Mutating a minibinder against a Dermacoccus hydrolase

The target was the oxidized purine nucleoside triphosphate hydrolase of Dermacoccus, possibly a single domain of it. Its site was a surface of strands, loops and a little helix, where charged side chains lay among nonpolar ones.

Target sequence: MSEPIETCLVVVTRTLEGRTHLLLGEKLRGFGQGRMVVPGGKVDPGEAPRRAAARELFEETSLRVNDADLDARGVVTFAFPDGGGVDMRVHVFVTDAAAGEPKDSDELLVTWVPVDALPTSRMWPDNVHWLPAALAGGFDEATFTYAADGATLASHTGI

Starting binder, 93 residues: SSEEFMREVEELAERIREALLAIAETEYDRMMADLLYKRSLVAGRRLLRGEEGSEEDAERVVADILEQAGEDESVRELARRLAGVARRIIASR

This is the structural model for those sequences.
């Protein structure tokens, strides 16, 4: 079994119209096309996960955040033992201090979504398990195992 | 021309957004109205460029608009017109 790819995700929050929102993006192409996802990406060789999180957030959304304003809130492993995906170790960060306005691209359409009205039917099924914990102060580690189709959550541990 | 097609796509997409907002009942409905507007513009540009997968993408956008429209005939008619523009773009290539 190959080593998981090191990645990061950044849960960006803002208070808009008196309600807490988080930033999601719809993938327009590739694996997960049509899903609403939290911004993120791969950690480069030799790069600290916190540095990667700030870099990826800017690259994907044009939002800027200081590394020091990213709160580490847990690590999630995604496992695909029957294929359908690539194993990933995901460093989860939360911030309310990102500056600027997010921008769309041909690859990703971004939108602010109220935390109490998340479009869970369009999100990866693992999100409902770890997002609340990340927002409530964090967790240590969790593992989510996907079925052969690469889309159905078969089991999870650690949350 | 490509510019003329994109103006037509943008005009229809905006009318669809407004019509979907007019029947929206939930936060999800309002989010979808704005999202489908953006997807329509992206799909139109990809279709004009002849990108691989662009025809399927355009079909998916129209299908999603129809699903969000439910039985609302105003939105459904606009979706049919948008599909018509897509077909004309394909025929023009």
């Amino acid at each position: 079994m190959s080593e998981p790819i090191e990645t990061c995700l950044v849960v960006v929050t803002r208070t808009l119209e008196g309600r807490t929102h988080l930033l999601l993006g719809e993938k327009l192409r590739g694996f997960g096309q049509g899903r609403m996802v939290v911004p993120g990406g791969k950690v480069d060789p030799g790069e600290a996960p916190r540095r990667a999180a700030a870099r990826e957030l800017f690259e994907e959304t044009s939002l800027r955040v200081n590394d020091a304003d990213l709160d580490a809130r847990g690590v999630v492993t995604f496992a695909f033992p029957d294929g359908g995906g690539v194993d990933m170790r995901v460093h989860v960060f939360v911030t309310d201090a990102a500056a600027g306005e997010p921008k769309d691209s041909d690859e990703l359409l971004v939108t602010w979504v109220p935390v109490d009205a998340l479009p869970t039917s369009r999100m990866w099924p693992d999100n409902v398990h770890w997002l609340p914990a990340a927002l409530a102060g964090g967790f240590d580690e969790a593992t989510f195992t996907y079925a052969a189709d690469g889309a159905t959550l078969a089991s999870h541990t650690g949350i | 021309s490509s510019e003329e097609f994109m103006r037509e796509v943008e005009e229809l997409a905006e009318r669809i957004r407004e019509a979907l907002l007019a029947i929206a009942e939930t936060e999800y409905d309002r989010m979808m109205a704005d999202l489908l507007y953006k997807r329509s513009l992206v799909a139109g540009r990809r279709l004009l460029r002849g990108e691989e997968g662009s025809e399927e993408d355009a079909e998916r956008v129209v299908a999603d608009i129809l699903e969000q429209a439910g039985e609302d005939e105003s939105v459904r008619e606009l979706a049919r017109r948008l599909a018509g523009v897509a077909r004309r773009i394909i025929a023009s290539r």

The binder lay against the site mainly through its second helix, which held every position mutated below. Each mutant was made from the template, the best design so far, and compared with it. All structures and effects on binding came from calculation, with nothing measured in an experiment.

1. The first mutation changed binder arginine 39 to serine. The arginine had formed a salt bridge with target Glu26 and packed against it and Leu109, while lying near the like-charged Arg122. The result was a large predicted loss, and no reliable pose emerged. Serine, short and neutral, probably could replace neither the charge pairing nor the packing.

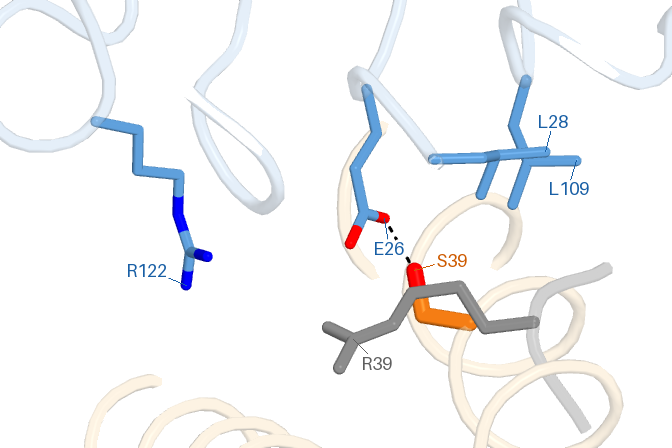
Arginine 39 to serine, with the old side chain in gray, the new one in orange, and target Glu26, Leu28, Leu109 and Arg122 in blue. In every panel, a dashed line is a polar contact in that particular model; the discussion ignores those that don't recur across predictions.

2. Binder valine 42, which rested on target Leu28, was changed to leucine. This brought a predicted gain, and the mutant became the template. Leu42 kept the same partner, and its extra reach may have improved the nonpolar fit. Target Arg29 also lost its salt bridge with binder Glu51 and its like-charge contact with binder Arg46, so relief of repulsion could have contributed.

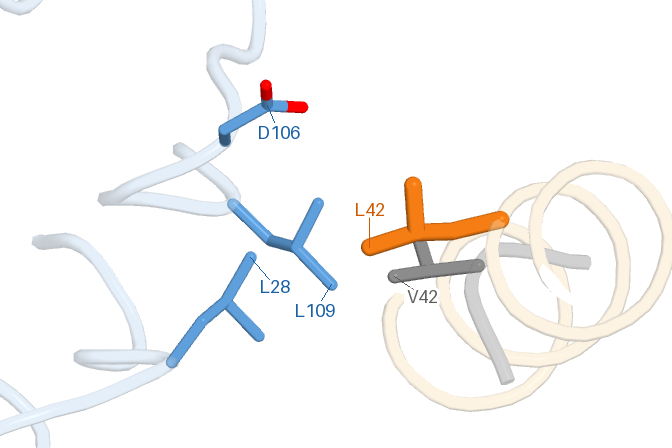
Valine 42 to leucine, shown with target Leu28, Asp106 and Leu109.

3. Next came binder aspartate 34 to isoleucine, at a position with no steady target contact. A predicted gain followed, and Ile34 joined Leu42 in the template. The isoleucine only grazed target Thr111, too little to explain much. Removing a charge at the edge of the interface, or replacing a poor helix former, may have helped.

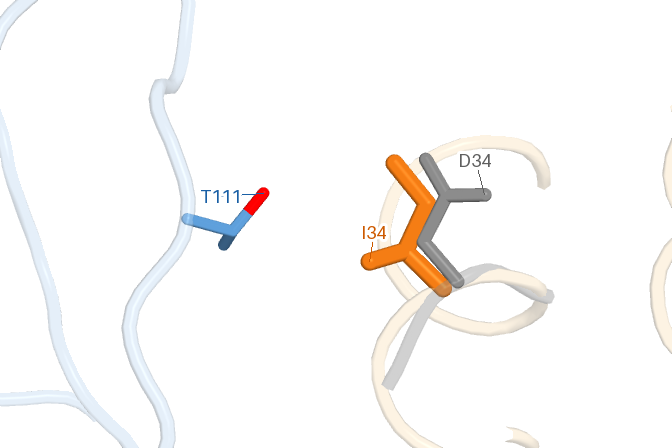
Aspartate 34 to isoleucine, beside target Thr111.

4. Binder methionine 32 had packed against target Arg122, and this mutant took methionine 32 to phenylalanine. The predicted loss was large. Phe32 still lay against Arg122, but binder Arg39 now sat near that positive residue too. The rigid ring perhaps fitted less well than flexible methionine and nudged the like charges together.

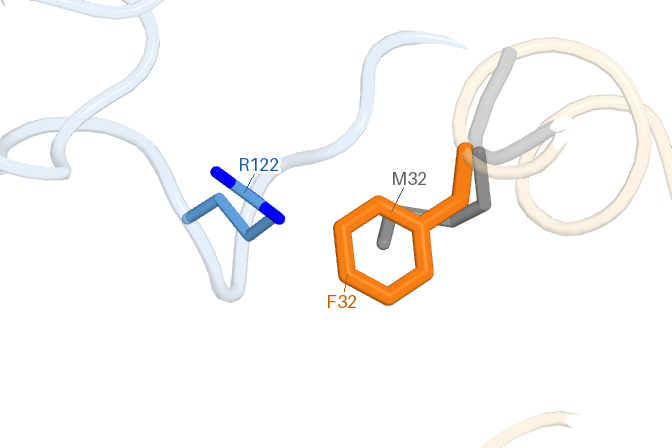
Methionine 32 to phenylalanine, beside target Arg122.

5. Binder isoleucine 34, in light contact with target Thr111, was changed to phenylalanine. It gave a large predicted loss. The ring found no steady partner, and binder Arg39 again approached target Arg122. Nonpolar character alone was apparently not enough here, though the contacts did not account for so great a drop.

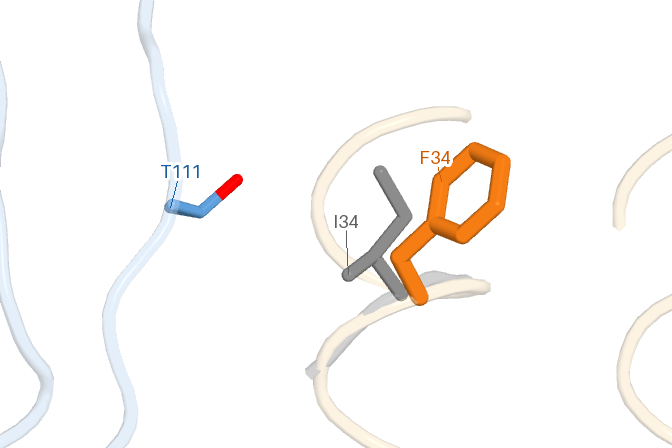
Isoleucine 34 to phenylalanine, shown with target Thr111.

6. Another mutation at that binder position, isoleucine 34 to glutamate, replaced the side chain that brushed target Thr111. The outcome was a predicted loss. Glu34 made no lasting contact, much like the original aspartate. Since glutamate suits helices well, this suggested that isoleucine's advantage came more from its compact, uncharged side chain than from helix stability.

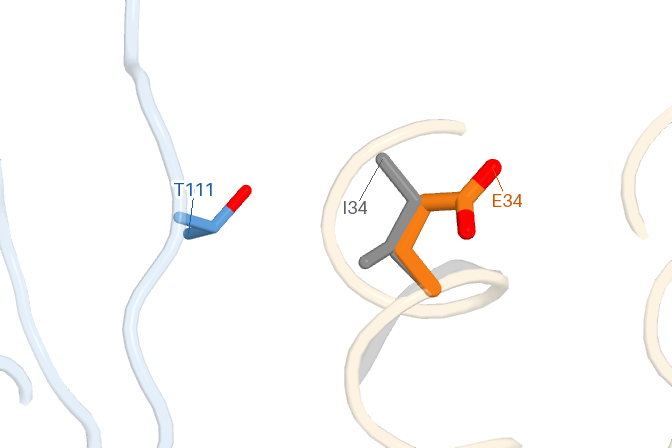
Isoleucine 34 to glutamate, near target Thr111.

7. In the template, binder Arg39 packed against target Glu26 and formed a salt bridge with it. Changing arginine 39 to tyrosine produced a large predicted loss. Tyr39 lay on target Leu109 instead. Binder Leu42 left target Leu28, binder Leu35 met target Thr111, and binder Arg46 returned to the vicinity of target Arg29. The ring seemed to disturb the seating of the helix as well as forfeiting the charge pair.

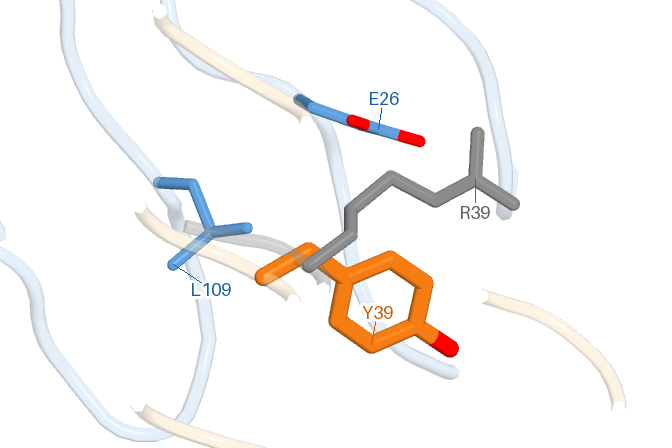
Arginine 39 to tyrosine, with target Glu26 and Leu109.

8. The binder mutation arginine 39 to glutamate reversed the charge of the residue paired with target Glu26. A predicted loss resulted. Glu39 still packed against Glu26, but now set one negative charge beside another. Repulsion was a likely cost, although the contacts did not make clear why serine had fared worse.

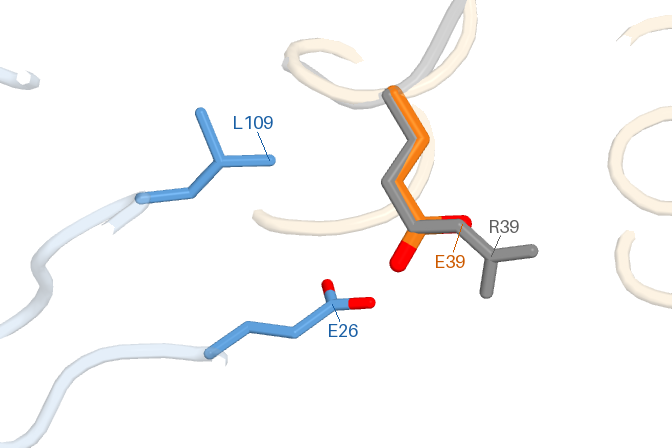
Arginine 39 to glutamate, with target Glu26 and Leu109.

9. Binder lysine 38 was changed to glutamate. The lysine had packed against target Asp104 and Leu109, formed a salt bridge with Asp104 and hydrogen-bonded to the backbone of Val110. The mutant showed a large predicted loss. The binder adopted a different pose, with Glu38 touching and hydrogen-bonding to target Thr120. An acidic group was presumably unwelcome where the lysine's amine had sat next to Asp104.

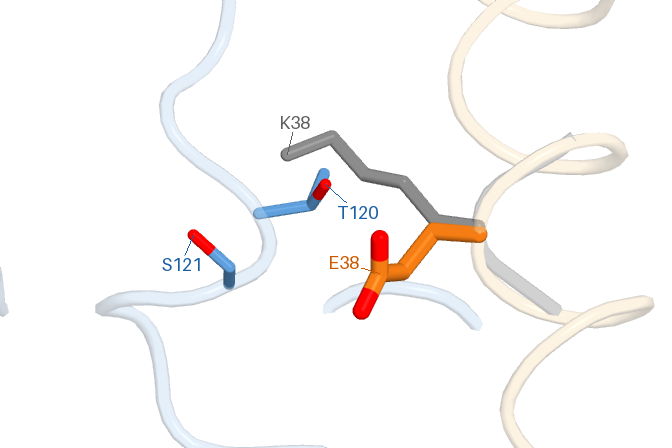
Lysine 38 to glutamate, with the old binder laid onto the new pose and target Thr120 and Ser121 drawn.

10. Binder Glu27 formed a salt bridge with target Arg19 and lay against Pro114 and Ala117. With glutamate 27 to lysine, the predicted loss was large, and the binder could not be placed with confidence. The mutation removed Arg19's partner and offered a like charge instead, which probably loosened this end of the helix from the target.

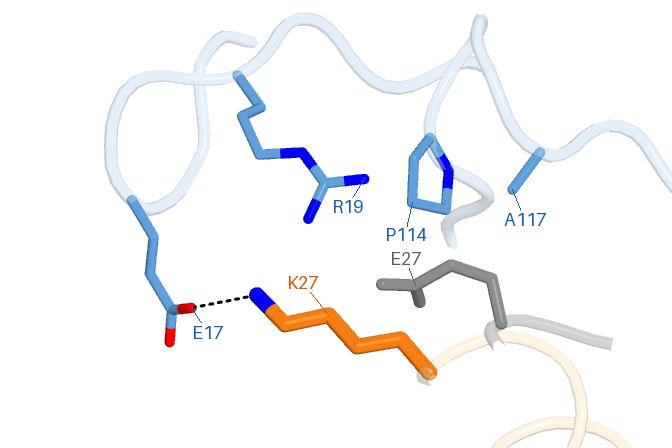
Glutamate 27 to lysine, among target Glu17, Arg19, Pro114 and Ala117.

11. The mutation lysine 38 to valine replaced the binder residue that contacted target Asp104, Leu109 and the Val110 backbone. It led to a large predicted loss. The pose changed, leaving Val38 against target Leu135 and Ala136. Valine could provide neither the salt bridge nor the hydrogen bond, which had probably helped to fix the helix in place.

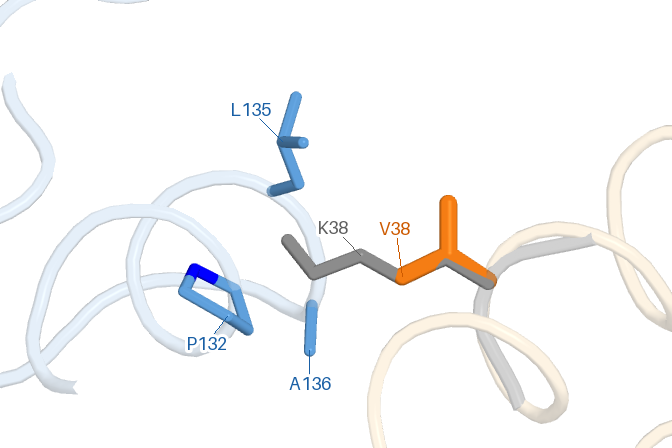
Lysine 38 to valine, with the old binder laid onto the new pose and target Pro132, Leu135 and Ala136 drawn.

12. Binder glutamate 27, the partner of target Arg19 and neighbor of Pro114 and Ala117, was changed to leucine. A large predicted loss came with no dependable pose. Leucine might have suited the proline and alanine, but could not pair with the arginine. Together with the lysine mutant, this pointed to a need for the negative charge itself.

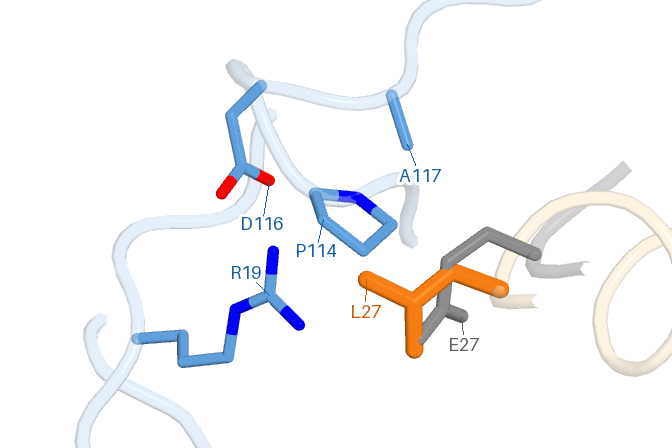
Glutamate 27 to leucine, among target Arg19, Pro114, Asp116 and Ala117.

13. The ring of binder Tyr28 packed against target Pro119 and Arg122. Mutating tyrosine 28 to threonine gave a predicted loss. Thr28 only skimmed those two residues and Ala117. New contacts from binder Met31 to target Met36, and from binder Leu35 to target Leu109, did not compensate. The broad aromatic face probably covered the proline and arginine as a small side chain could not.

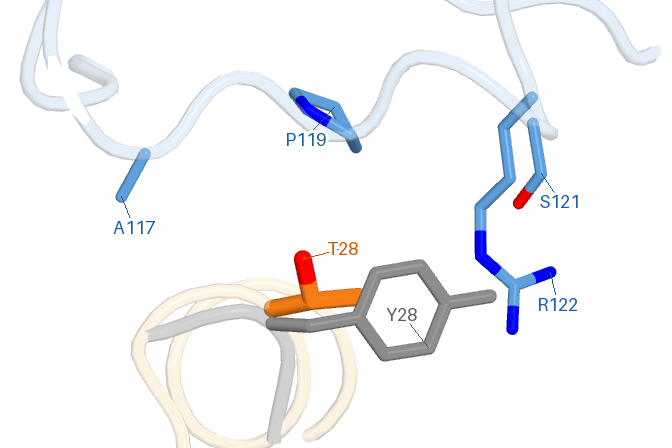
Tyrosine 28 to threonine, with target Ala117, Pro119, Ser121 and Arg122.

14. Binder lysine 38 to arginine kept a positive charge at the position engaging target Asp104, Leu109 and the Val110 backbone. The calculation returned a large predicted loss and no trustworthy pose. Charge alone thus seemed insufficient. Lysine's compact amine may have fitted between the carboxylate and the backbone where the wider, flat guanidinium group could not.

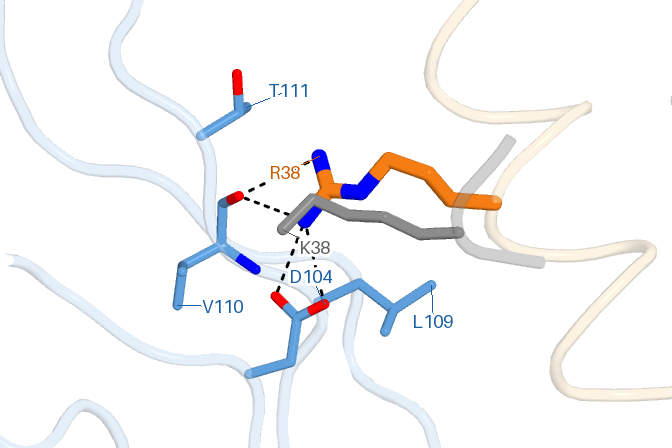
Lysine 38 to arginine, among target Asp104, Leu109, Val110 and Thr111.

15. Binder arginine 39 to lysine exchanged the salt-bridge partner of target Glu26 for another basic residue. Predicted binding was essentially unchanged, and the template kept its arginine. Lys39 preserved the salt bridge and packed against both Glu26 and target Leu109. Unlike position 38, this position appeared to accept either long, positive side chain.

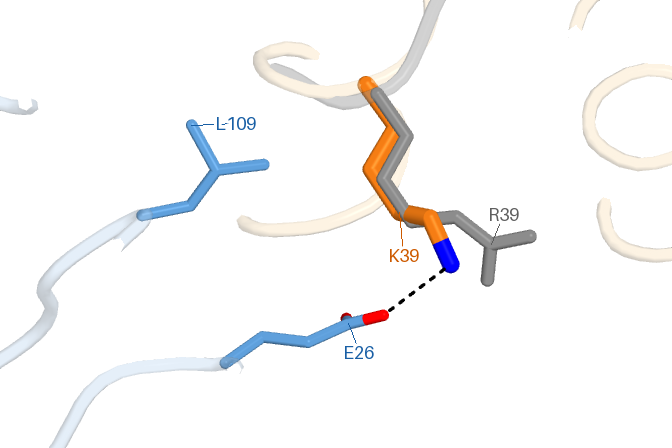
Arginine 39 to lysine, with target Glu26 and Leu109.

16. The binder's arginine 39, paired with target Glu26, was changed to alanine. This registered as a predicted loss. Ala39 made only faint contact with target Leu109, while binder Leu35 gained packing against target Leu109 and Thr111. The missing salt bridge was the likely cause. Alanine's greater preference for helices may explain why it cost less than serine.

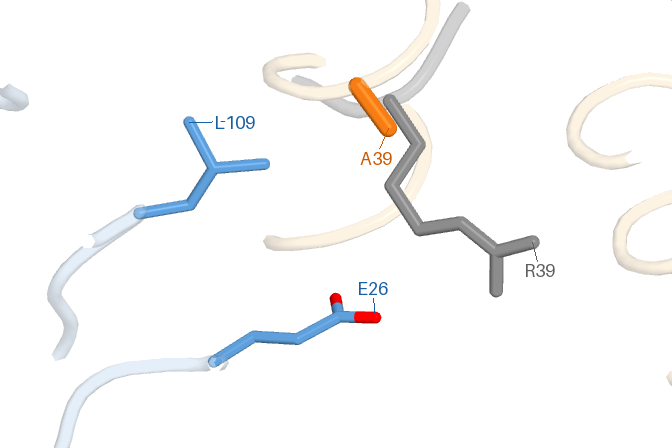
Arginine 39 to alanine, with target Glu26 and Leu109.

17. Binder leucine 35, which rested against target Met36, was changed to arginine. There was a large predicted loss, with no convincing placement of the binder. A long, charged side chain in the middle of the contact face probably disrupted nonpolar packing and was costly to shield from water.

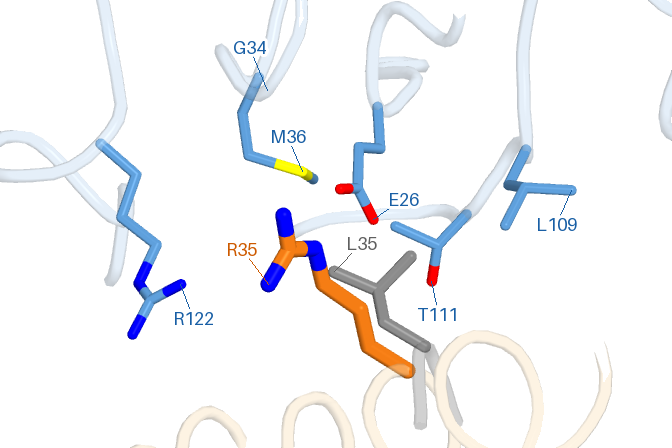
Leucine 35 to arginine, among target Glu26, Gly34, Met36, Leu109, Thr111 and Arg122.

The best design was the third mutant, carrying valine 42 to leucine and aspartate 34 to isoleucine. It showed a large predicted gain over the starting binder, and its interface was modelled with confidence.

Final binder: SSEEFMREVEELAERIREALLAIAETEYDRMMAILLYKRSLLAGRRLLRGEEGSEEDAERVVADILEQAGEDESVRELARRLAGVARRIIASR

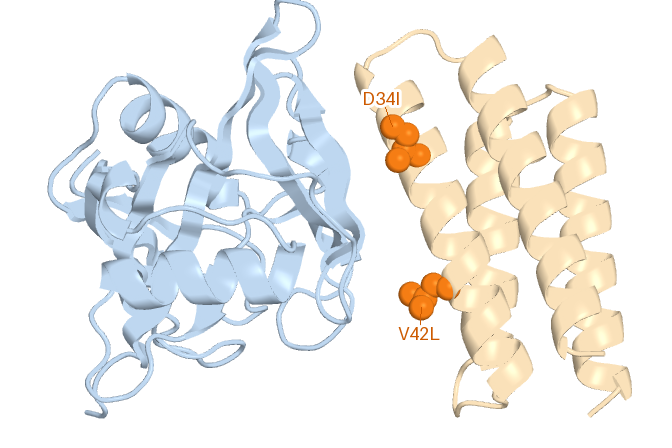
The final complex, with the target in pale blue, the binder in pale orange and the side chains that differ from the start as orange spheres.

Overall, the predictions favored a helix held by three salt bridges: binder Glu27 to target Arg19, binder Lys38 to target Asp104, and binder Arg39 to target Glu26. Position 27 called for a negative charge, and position 39 for either arginine or lysine. At position 38, only lysine served among the residues tried, probably because it also fitted against the backbone of target Val110.

Around these pairs, the predictions favored well-fitted packing from the binder: Tyr28 on target Pro119 and Arg122, flexible Met32 on Arg122, Leu35 on Met36 and Leu42 on Leu28. Binder Met31 also lay on target Pro119 but was never varied. At peripheral position 34, isoleucine was preferred to an acidic residue. The changes to avoid, by these predictions, were removing or reversing any of the three paired charges, arginine at 35 or 38, a small side chain such as threonine at 28, and aromatic rings at 32, 34 or 39.